Researcher: The target is an anti-sigma factor antagonist from Actinoplanes.

Target sequence: MADSYQIGQERADDRTATVLRPSGDLDINARDDLSLAIVEALREHPSVTVDLADVTFIDSEALGALIDGYNEAVARGARYRVVNAKGGVARVLTVSGVQGLFDAADGSSGS

Starting binder: SEAMRVYRARLRRSPLMKRIYADPTDETADEVTAELEAIEAGTSNGFLKTLVRIDLMIIEILRPQ

Predicted structure:
Amino acid sequence: MADSYQIGQERADDRTATVLRPSGDLDINARDDLSLAIVEALREHPSVTVDLADVTFIDSEALGALIDGYNEAVARGARYRVVNAKGGVARVLTVSGVQGLFDAADGSSGS
Amino acid sequence: SEAMRVYRARLRRSPLMKRIYADPTDETADEVTAELEAIEAGTSNGFLKTLVRIDLMIIEILRPQ
């Protein structure tokens, strides 16, 4: 009955950016909602940040949703950041090479 | 594609990756790995192969240290 995930959204102070805060388990059940939330945010804002601080689990389907966001951001010329992954989720993003992809697209990663 | 539909239907009915969270043992990791490797070997769909390879990497992170 209750979902194992949620997707919050808030605007940054300057109103040209927004932050999506998914939480919980991100798998096939969350994929479509996550992908839609990211794409809709990119449609409305020139800068979108996906904050993974509260994400406890991620699989390849959820990673696909994040990558779809990257592709949409590139197509639109929008800024796209994926930040604050913790523990195993951070290791997954790093080992898969996906965090490196996001960091390159952000344009602010010097290291 | 048909391969992606079959794969996703399988995951929705019985999420392979949640088995490791529920029982994080080398035995469970080996069982899920074997199933994922069979899926990868049985398809020429490059996107499905990529999803499977990412899940295989995730299993190595989740299995006991």
């Amino acid at each position: 009955m209750a979902d194992s995930y949620q997707i919050g959204q808030e605007r940054a102070d300057d109103r040209t950016a927004t932050v999506l805060r998914p939480s919980g388990d991100l798998d096939i059940n969350a994929r479509d909602d996550l992908s839609l939330a990211i794409v809709e945010a990119l449609r409305e804002h020139p800068s979108v940040t996906v904050d993974l601080a509260d994400v406890t689990f991620i699989d390849s389907e959820a990673l696909g949703a994040l990558i779809d966001g990257y592709n949409e951001a590139v197509a639109r010329g929008a800024r796209y950041r994926v930040v604050n992954a913790k523990g195993g989720v951070a290791r997954v993003l790093t080992v898969s090479g996906v965090q490196g992809l996001f960091d390159a697209a952000d344009g602010s990663s010097g290291s | 594609s048909e391969a992606m539909r079959v794969y996703r239907a399988r995951l929705r009915r019985s999420p392979l990756m949640k088995r490791i969270y529920a029982d994080p043992t080398d035995e469970t990791a080996d069982e899920v790995t074997a199933e994922l490797e069979a899926i990868e070997a049985g398809t020429s769909n490059g996107f499905l192969k990529t999803l499977v390879r990412i899940d295989l990497m995730i299993i190595e992170i989740l299995r006991p240290q």

Modeller: Every structure and effect discussed here is predicted, and none rests on a measurement.

Researcher: What does p.Asp55Leu, in the binder's third helix, do in the first round?

Modeller: It is predicted to be strongly deleterious. Asp55 sits near the like charge of target Asp59, but it hydrogen-bonds to the backbone and side chain of target Ser60. Leucine's side chain cannot do this, which may be why the variant has no reliable placement. The starting design remains the reference, our best so far.

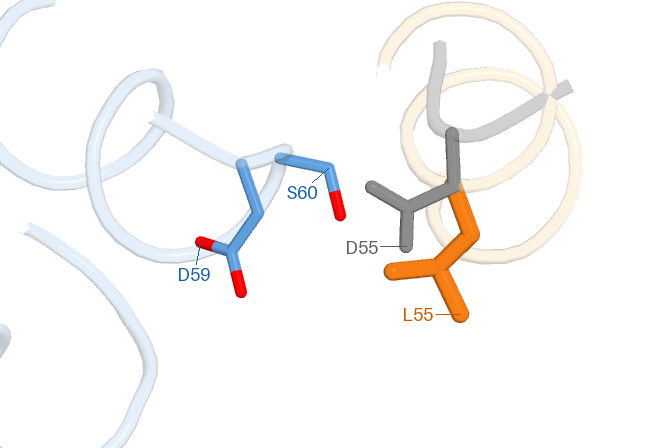
The p.Asp55Leu variant is overlaid on the earlier pose, with the old side chain gray, the new one orange, and target Asp59 and Ser60 blue. Each close-up shows one of several predicted models, with close polar atoms joined by dashes; the text follows the consensus of the predictions, so the two can differ.

Researcher: What about p.Ser44Asp, in a loop?

Modeller: It comes out neutral in the prediction, so the reference stays. Neither side chain keeps a contact with the target.

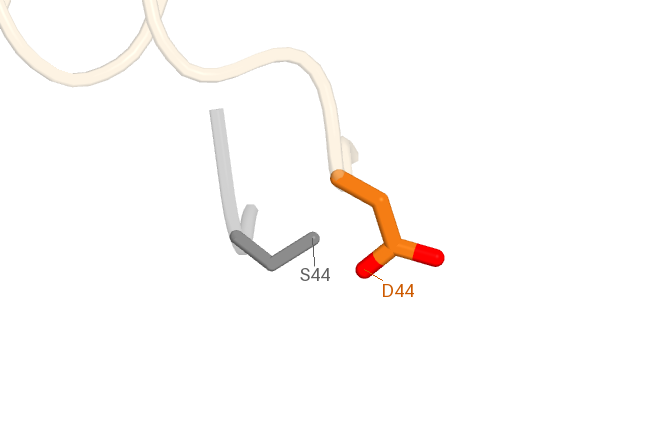
The p.Ser44Asp site has no target residue near enough to draw.

Researcher: And p.Met57Arg, in the third helix?

Modeller: No appreciable gain or loss is predicted, and it is not kept. Methionine rests against target Val95 and Ser96, whereas arginine finds no lasting partner. Binder Asp55 also ceases to lie close to target Asp59, so either reduced repulsion compensates or the lost packing matters little.

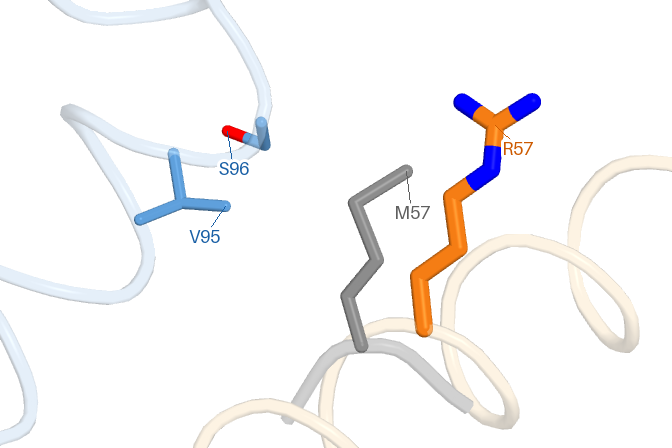
Mutation p.Met57Arg is shown beside target Val95 and Ser96.

Researcher: How does p.Tyr21Asn, in the first helix, fare?

Modeller: It is predicted to be beneficial and becomes the reference. Asparagine preserves tyrosine's contact with target Phe57 and adds a hydrogen bond to target Asp25, a natural partner for an amide. That may help, as may new packing of binder Arg8 against target Arg31 and binder Pro15 against target Ile28, although binder Arg12 now approaches the like charge of Arg31.

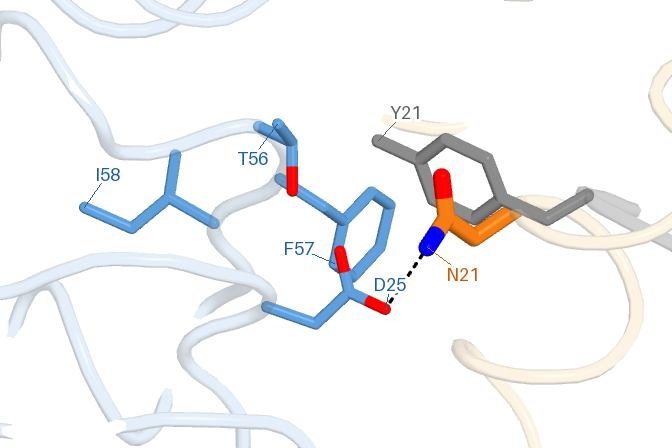
Mutation p.Tyr21Asn appears with target Asp25, Thr56, Phe57 and Ile58.

Researcher: On that background, what comes of p.Ser14Leu, in the same helix?

Modeller: A predicted gain, which is carried forward too. Serine has no stable contact, while leucine reaches target Asp27 and Ile28, plausibly burying nonpolar surface. The pose also shifts: binder Arg10 takes over from Arg8 in the salt bridge to target Glu61, and binder Arg13 hydrogen-bonds to target Ser60. Some of the benefit may come from this rearrangement.

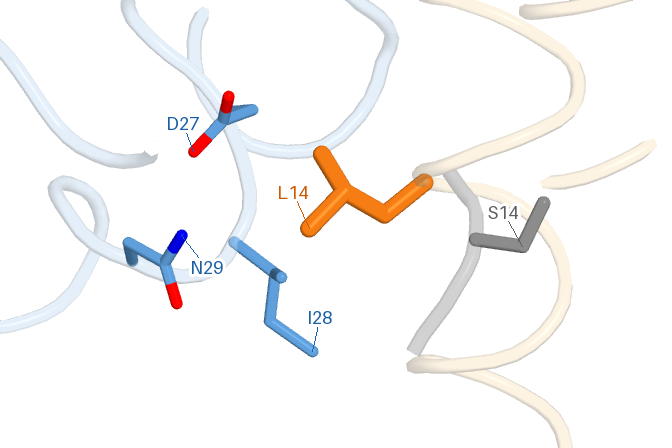
Mutation p.Ser14Leu is drawn with target Asp27, Ile28 and Asn29, the old binder overlaid on the new pose.

Researcher: What if p.Arg10Phe in the first helix is paired with p.Ile58Tyr in the third?

Modeller: The predicted loss is large, and no dependable pose emerges. In the reference, Arg10 touches target Ile28 and pairs with Glu61, while binder Ile58 lies against target Asp59 and Val92. Losing the charge or adding aromatic bulk could be responsible, but this round cannot separate them.

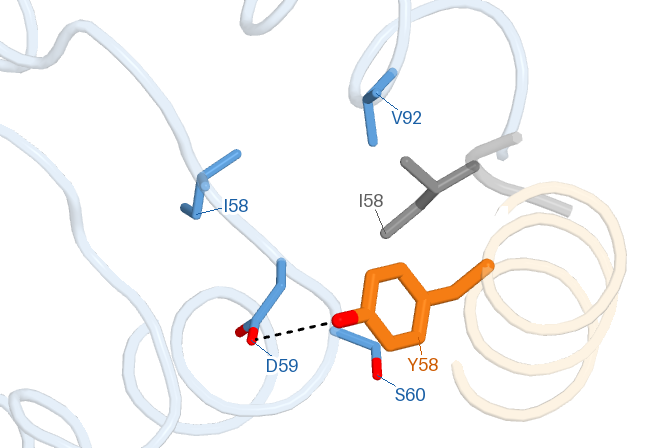
Binder mutation p.Ile58Tyr is shown with target Ile58, Asp59, Ser60 and Val92.

Researcher: How about p.Asp55Asn?

Modeller: That is predicted to be strongly deleterious. Asparagine removes the like-charge pairing with target Asp59 and still hydrogen-bonds to the side chain of target Ser60, but the backbone bond disappears. Taken with leucine, this suggests that the site needs a carboxylate, a strong acceptor for a backbone NH.

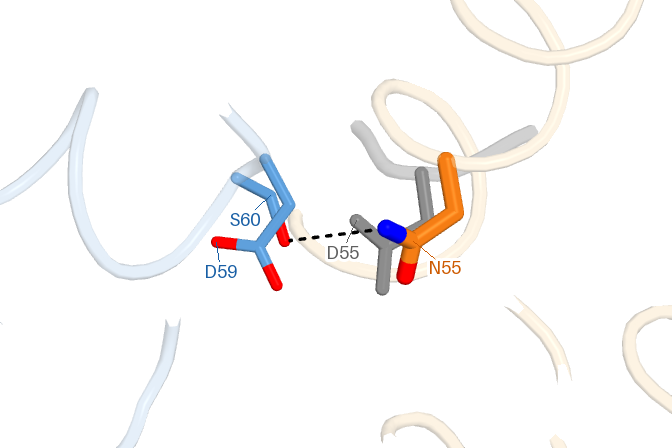
Mutation p.Asp55Asn faces target Asp59 and Ser60.

Researcher: What do p.Arg10Glu and p.Arg13Tyr do together in the first helix?

Modeller: They bring a large predicted loss. Both arginines form salt bridges with target Glu61. Afterwards, Glu10 has no persistent contact, and Tyr13 touches Glu61 without the bridge or the hydrogen bond to target Ser60. Neighbouring binder leucines also lose packing. Positive charge probably matters here, though neither mutation is isolated.

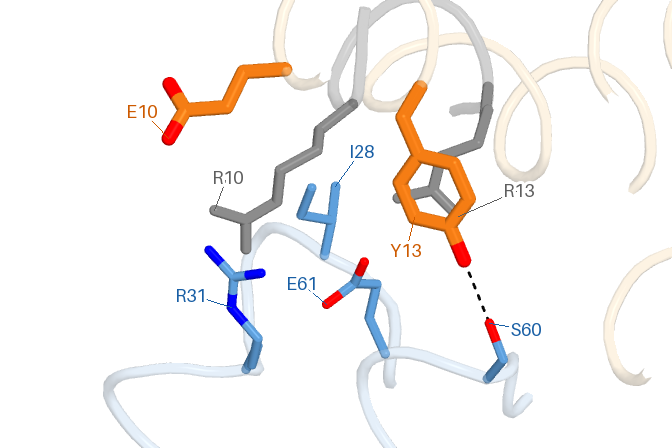
Mutations p.Arg10Glu and p.Arg13Tyr appear with target Ile28, Arg31, Ser60 and Glu61.

Researcher: And p.Lys18Asp, further along that helix?

Modeller: The prediction is strongly deleterious. Lysine forms a salt bridge with target Asp25, whereas aspartate puts a negative charge beside target Asp27. Trading attraction for repulsion at this acidic loop is the likely cause.

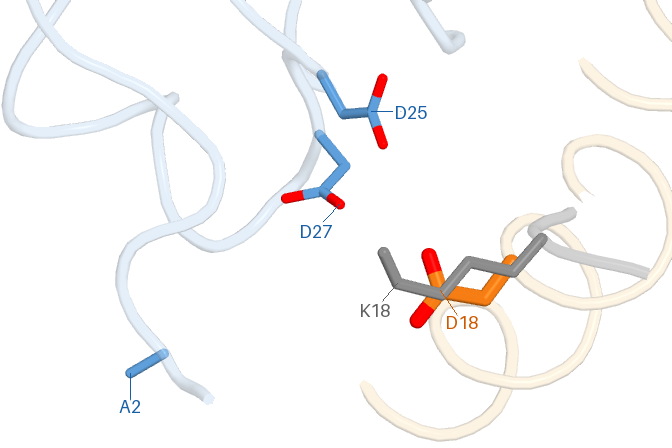
Mutation p.Lys18Asp is drawn with target Ala2, Asp25 and Asp27.

Researcher: What happens with p.Asp55Phe plus p.Ile61Leu, both in the third helix?

Modeller: A large loss is predicted, and the binder's position becomes uncertain. Phenylalanine cannot replace aspartate's hydrogen bonds to target Ser60, which could suffice as an explanation given the other mutations at 55. Ile61 nestles against target Arg91, Val92 and Val95, and whether leucine alone would serve there is unresolved.

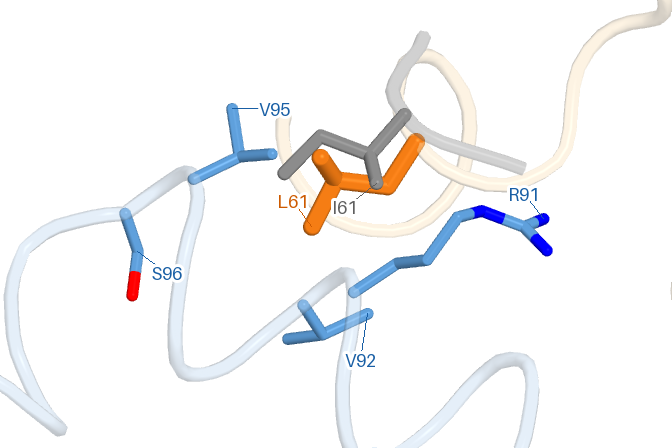
Mutation p.Ile61Leu is overlaid on the earlier pose beside target Arg91, Val92, Val95 and Ser96.

Researcher: How does p.Tyr7Arg, in the first helix, combine with p.Ile58Leu?

Modeller: The pair is predicted to be highly deleterious. Tyr7 only grazes target Ile28, and arginine holds no contact. Leucine at 58 meets target Asp59 and Val92, as isoleucine does. Binder Met17 loses contact with target Asp59, and binder Leu51 with target Glu61, but these modest changes do not readily explain so large an effect.

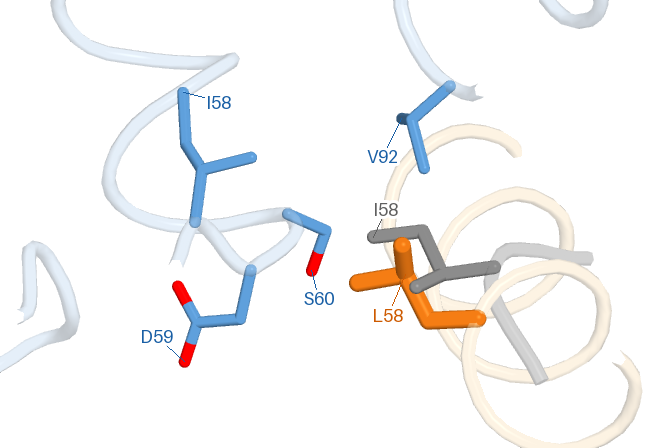
Binder mutation p.Ile58Leu appears with target Ile58, Asp59, Ser60 and Val92.

Researcher: And p.Phe47Ile with p.Leu62Ala, at opposite ends of the third helix?

Modeller: That is a predicted loss, though a less severe one. Phe47's faint touch on target Arg31 goes, as does Leu62's packing against target Gly88 and Val92. New contacts from binder Ile54 and Met57 apparently do not make up for the smaller side chains. Either mutation could be responsible.

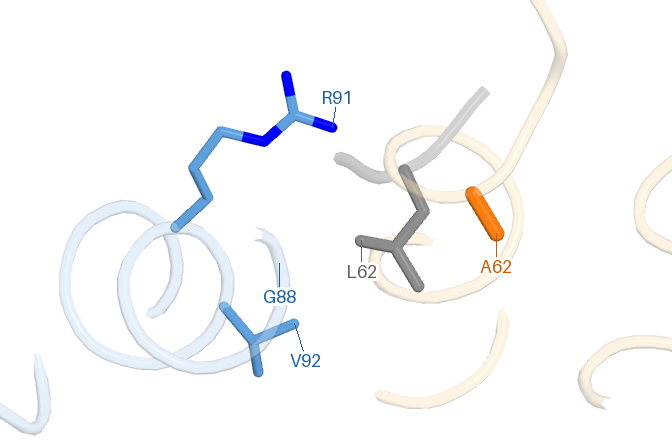
Mutation p.Leu62Ala is shown near target Gly88, Arg91 and Val92.

Researcher: What about p.Pro64Gly, in the binder's tail?

Modeller: It is predicted to be deleterious. Neither residue steadily engages the target, so contacts offer no explanation. Glycine might loosen the end of the chain, but that is conjecture.

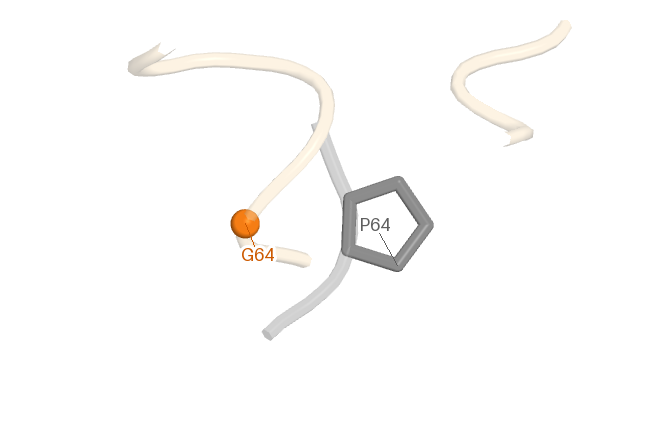
The p.Pro64Gly site is shown with the old binder overlaid on the new pose and no target residue within drawing range.

Researcher: What does p.Ile58Tyr do alone?

Modeller: It gives a large predicted loss. Tyrosine keeps the contact with target Val92 and reaches target Phe57, Ile58 and Gly88, but both it and binder Met17 stop packing against target Asp59. The ring may disturb the surrounding fit despite its wider reach. This mutation could therefore account for the earlier loss with p.Arg10Phe, whose own effect stays unknown.

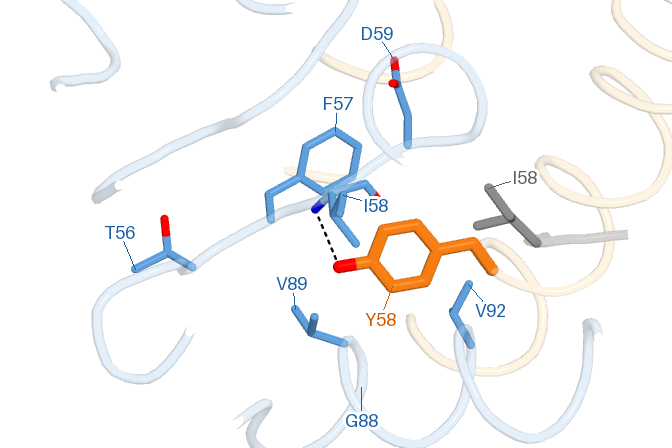
Binder mutation p.Ile58Tyr is drawn with target Thr56 through Asp59, Gly88, Val89 and Val92.

Researcher: How does p.Leu14Phe fare?

Modeller: Strongly deleterious, by the prediction. Phenylalanine retains leucine's contacts with target Asp27 and Ile28 and adds Asn29. Elsewhere, binder Met57 gains target Val95 while binder Leu51 loses target Glu61. The contacts do not clearly explain the result, though a rigid ring may fit less well than leucine.

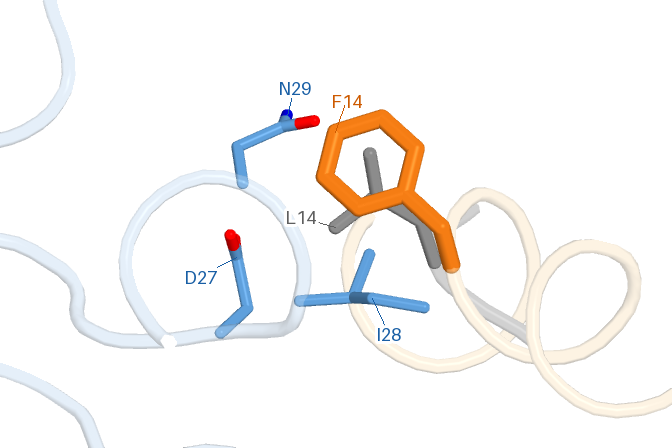
Mutation p.Leu14Phe sits beside target Asp27, Ile28 and Asn29.

Researcher: What comes of p.Arg12Lys with p.Asn21Trp, both in the first helix?

Modeller: Together they are predicted to be beneficial, and both enter the reference. Position 12 has no lasting contact before or after. Asn21 by now only rests on target Phe57, whereas tryptophan spans target Phe57, Ile58, Gly88, Val89 and Val92 and hydrogen-bonds to the backbone of that Ile58. Binder Leu14 and Lys18 also reach Phe57, and binder Tyr7 settles against target Ile28. An indole suits a nonpolar patch with a backbone partner, although the gain cannot be assigned to either mutation alone.

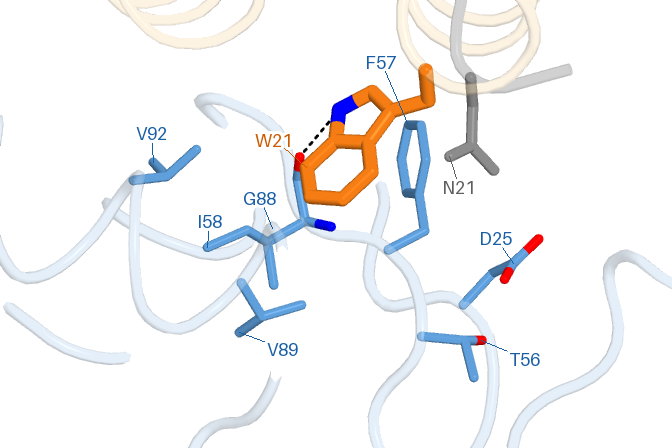
Mutation p.Asn21Trp appears with target Asp25, Thr56, Phe57, Ile58, Gly88, Val89 and Val92.

Researcher: Which design is best overall?

Modeller: The one carrying p.Arg12Lys, p.Ser14Leu and p.Tyr21Trp relative to the start. It represents a large predicted gain, with a confidently modelled interface.

Final binder: SEAMRVYRARLKRLPLMKRIWADPTDETADEVTAELEAIEAGTSNGFLKTLVRIDLMIIEILRPQ

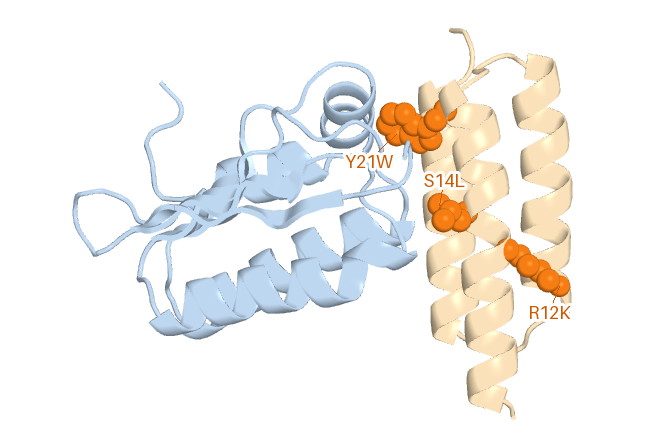
The whole final complex shows the target in pale blue, the binder in pale orange, and side chains differing from the start as orange spheres.

Researcher: So what does this target want from a binder?

Modeller: On the binder's third helix, the predictions favor aspartate at 55, hydrogen-bonded to target Ser60, over either an amide or a hydrophobic replacement. They favor keeping binder Ile58, Ile61 and Leu62 as aliphatic cover around target Val92, though the evidence for 61 and 62 comes from contacts and paired mutations.

On the first helix, they favor positive charges facing the target's acids: Lys18 toward Asp25 and Asp27, and the Arg10 and Arg13 pair toward Glu61. Leucine is preferred at 14, and the best design places tryptophan at 21, between target Phe57 and the helix bearing Val89 and Val92.

They disfavor a negative charge at 18, phenylalanine at 14, tyrosine at 58 and glycine at 64. Reaching more of the target does not by itself bring a predicted gain, so shape and polar partners appear to matter more than bulk.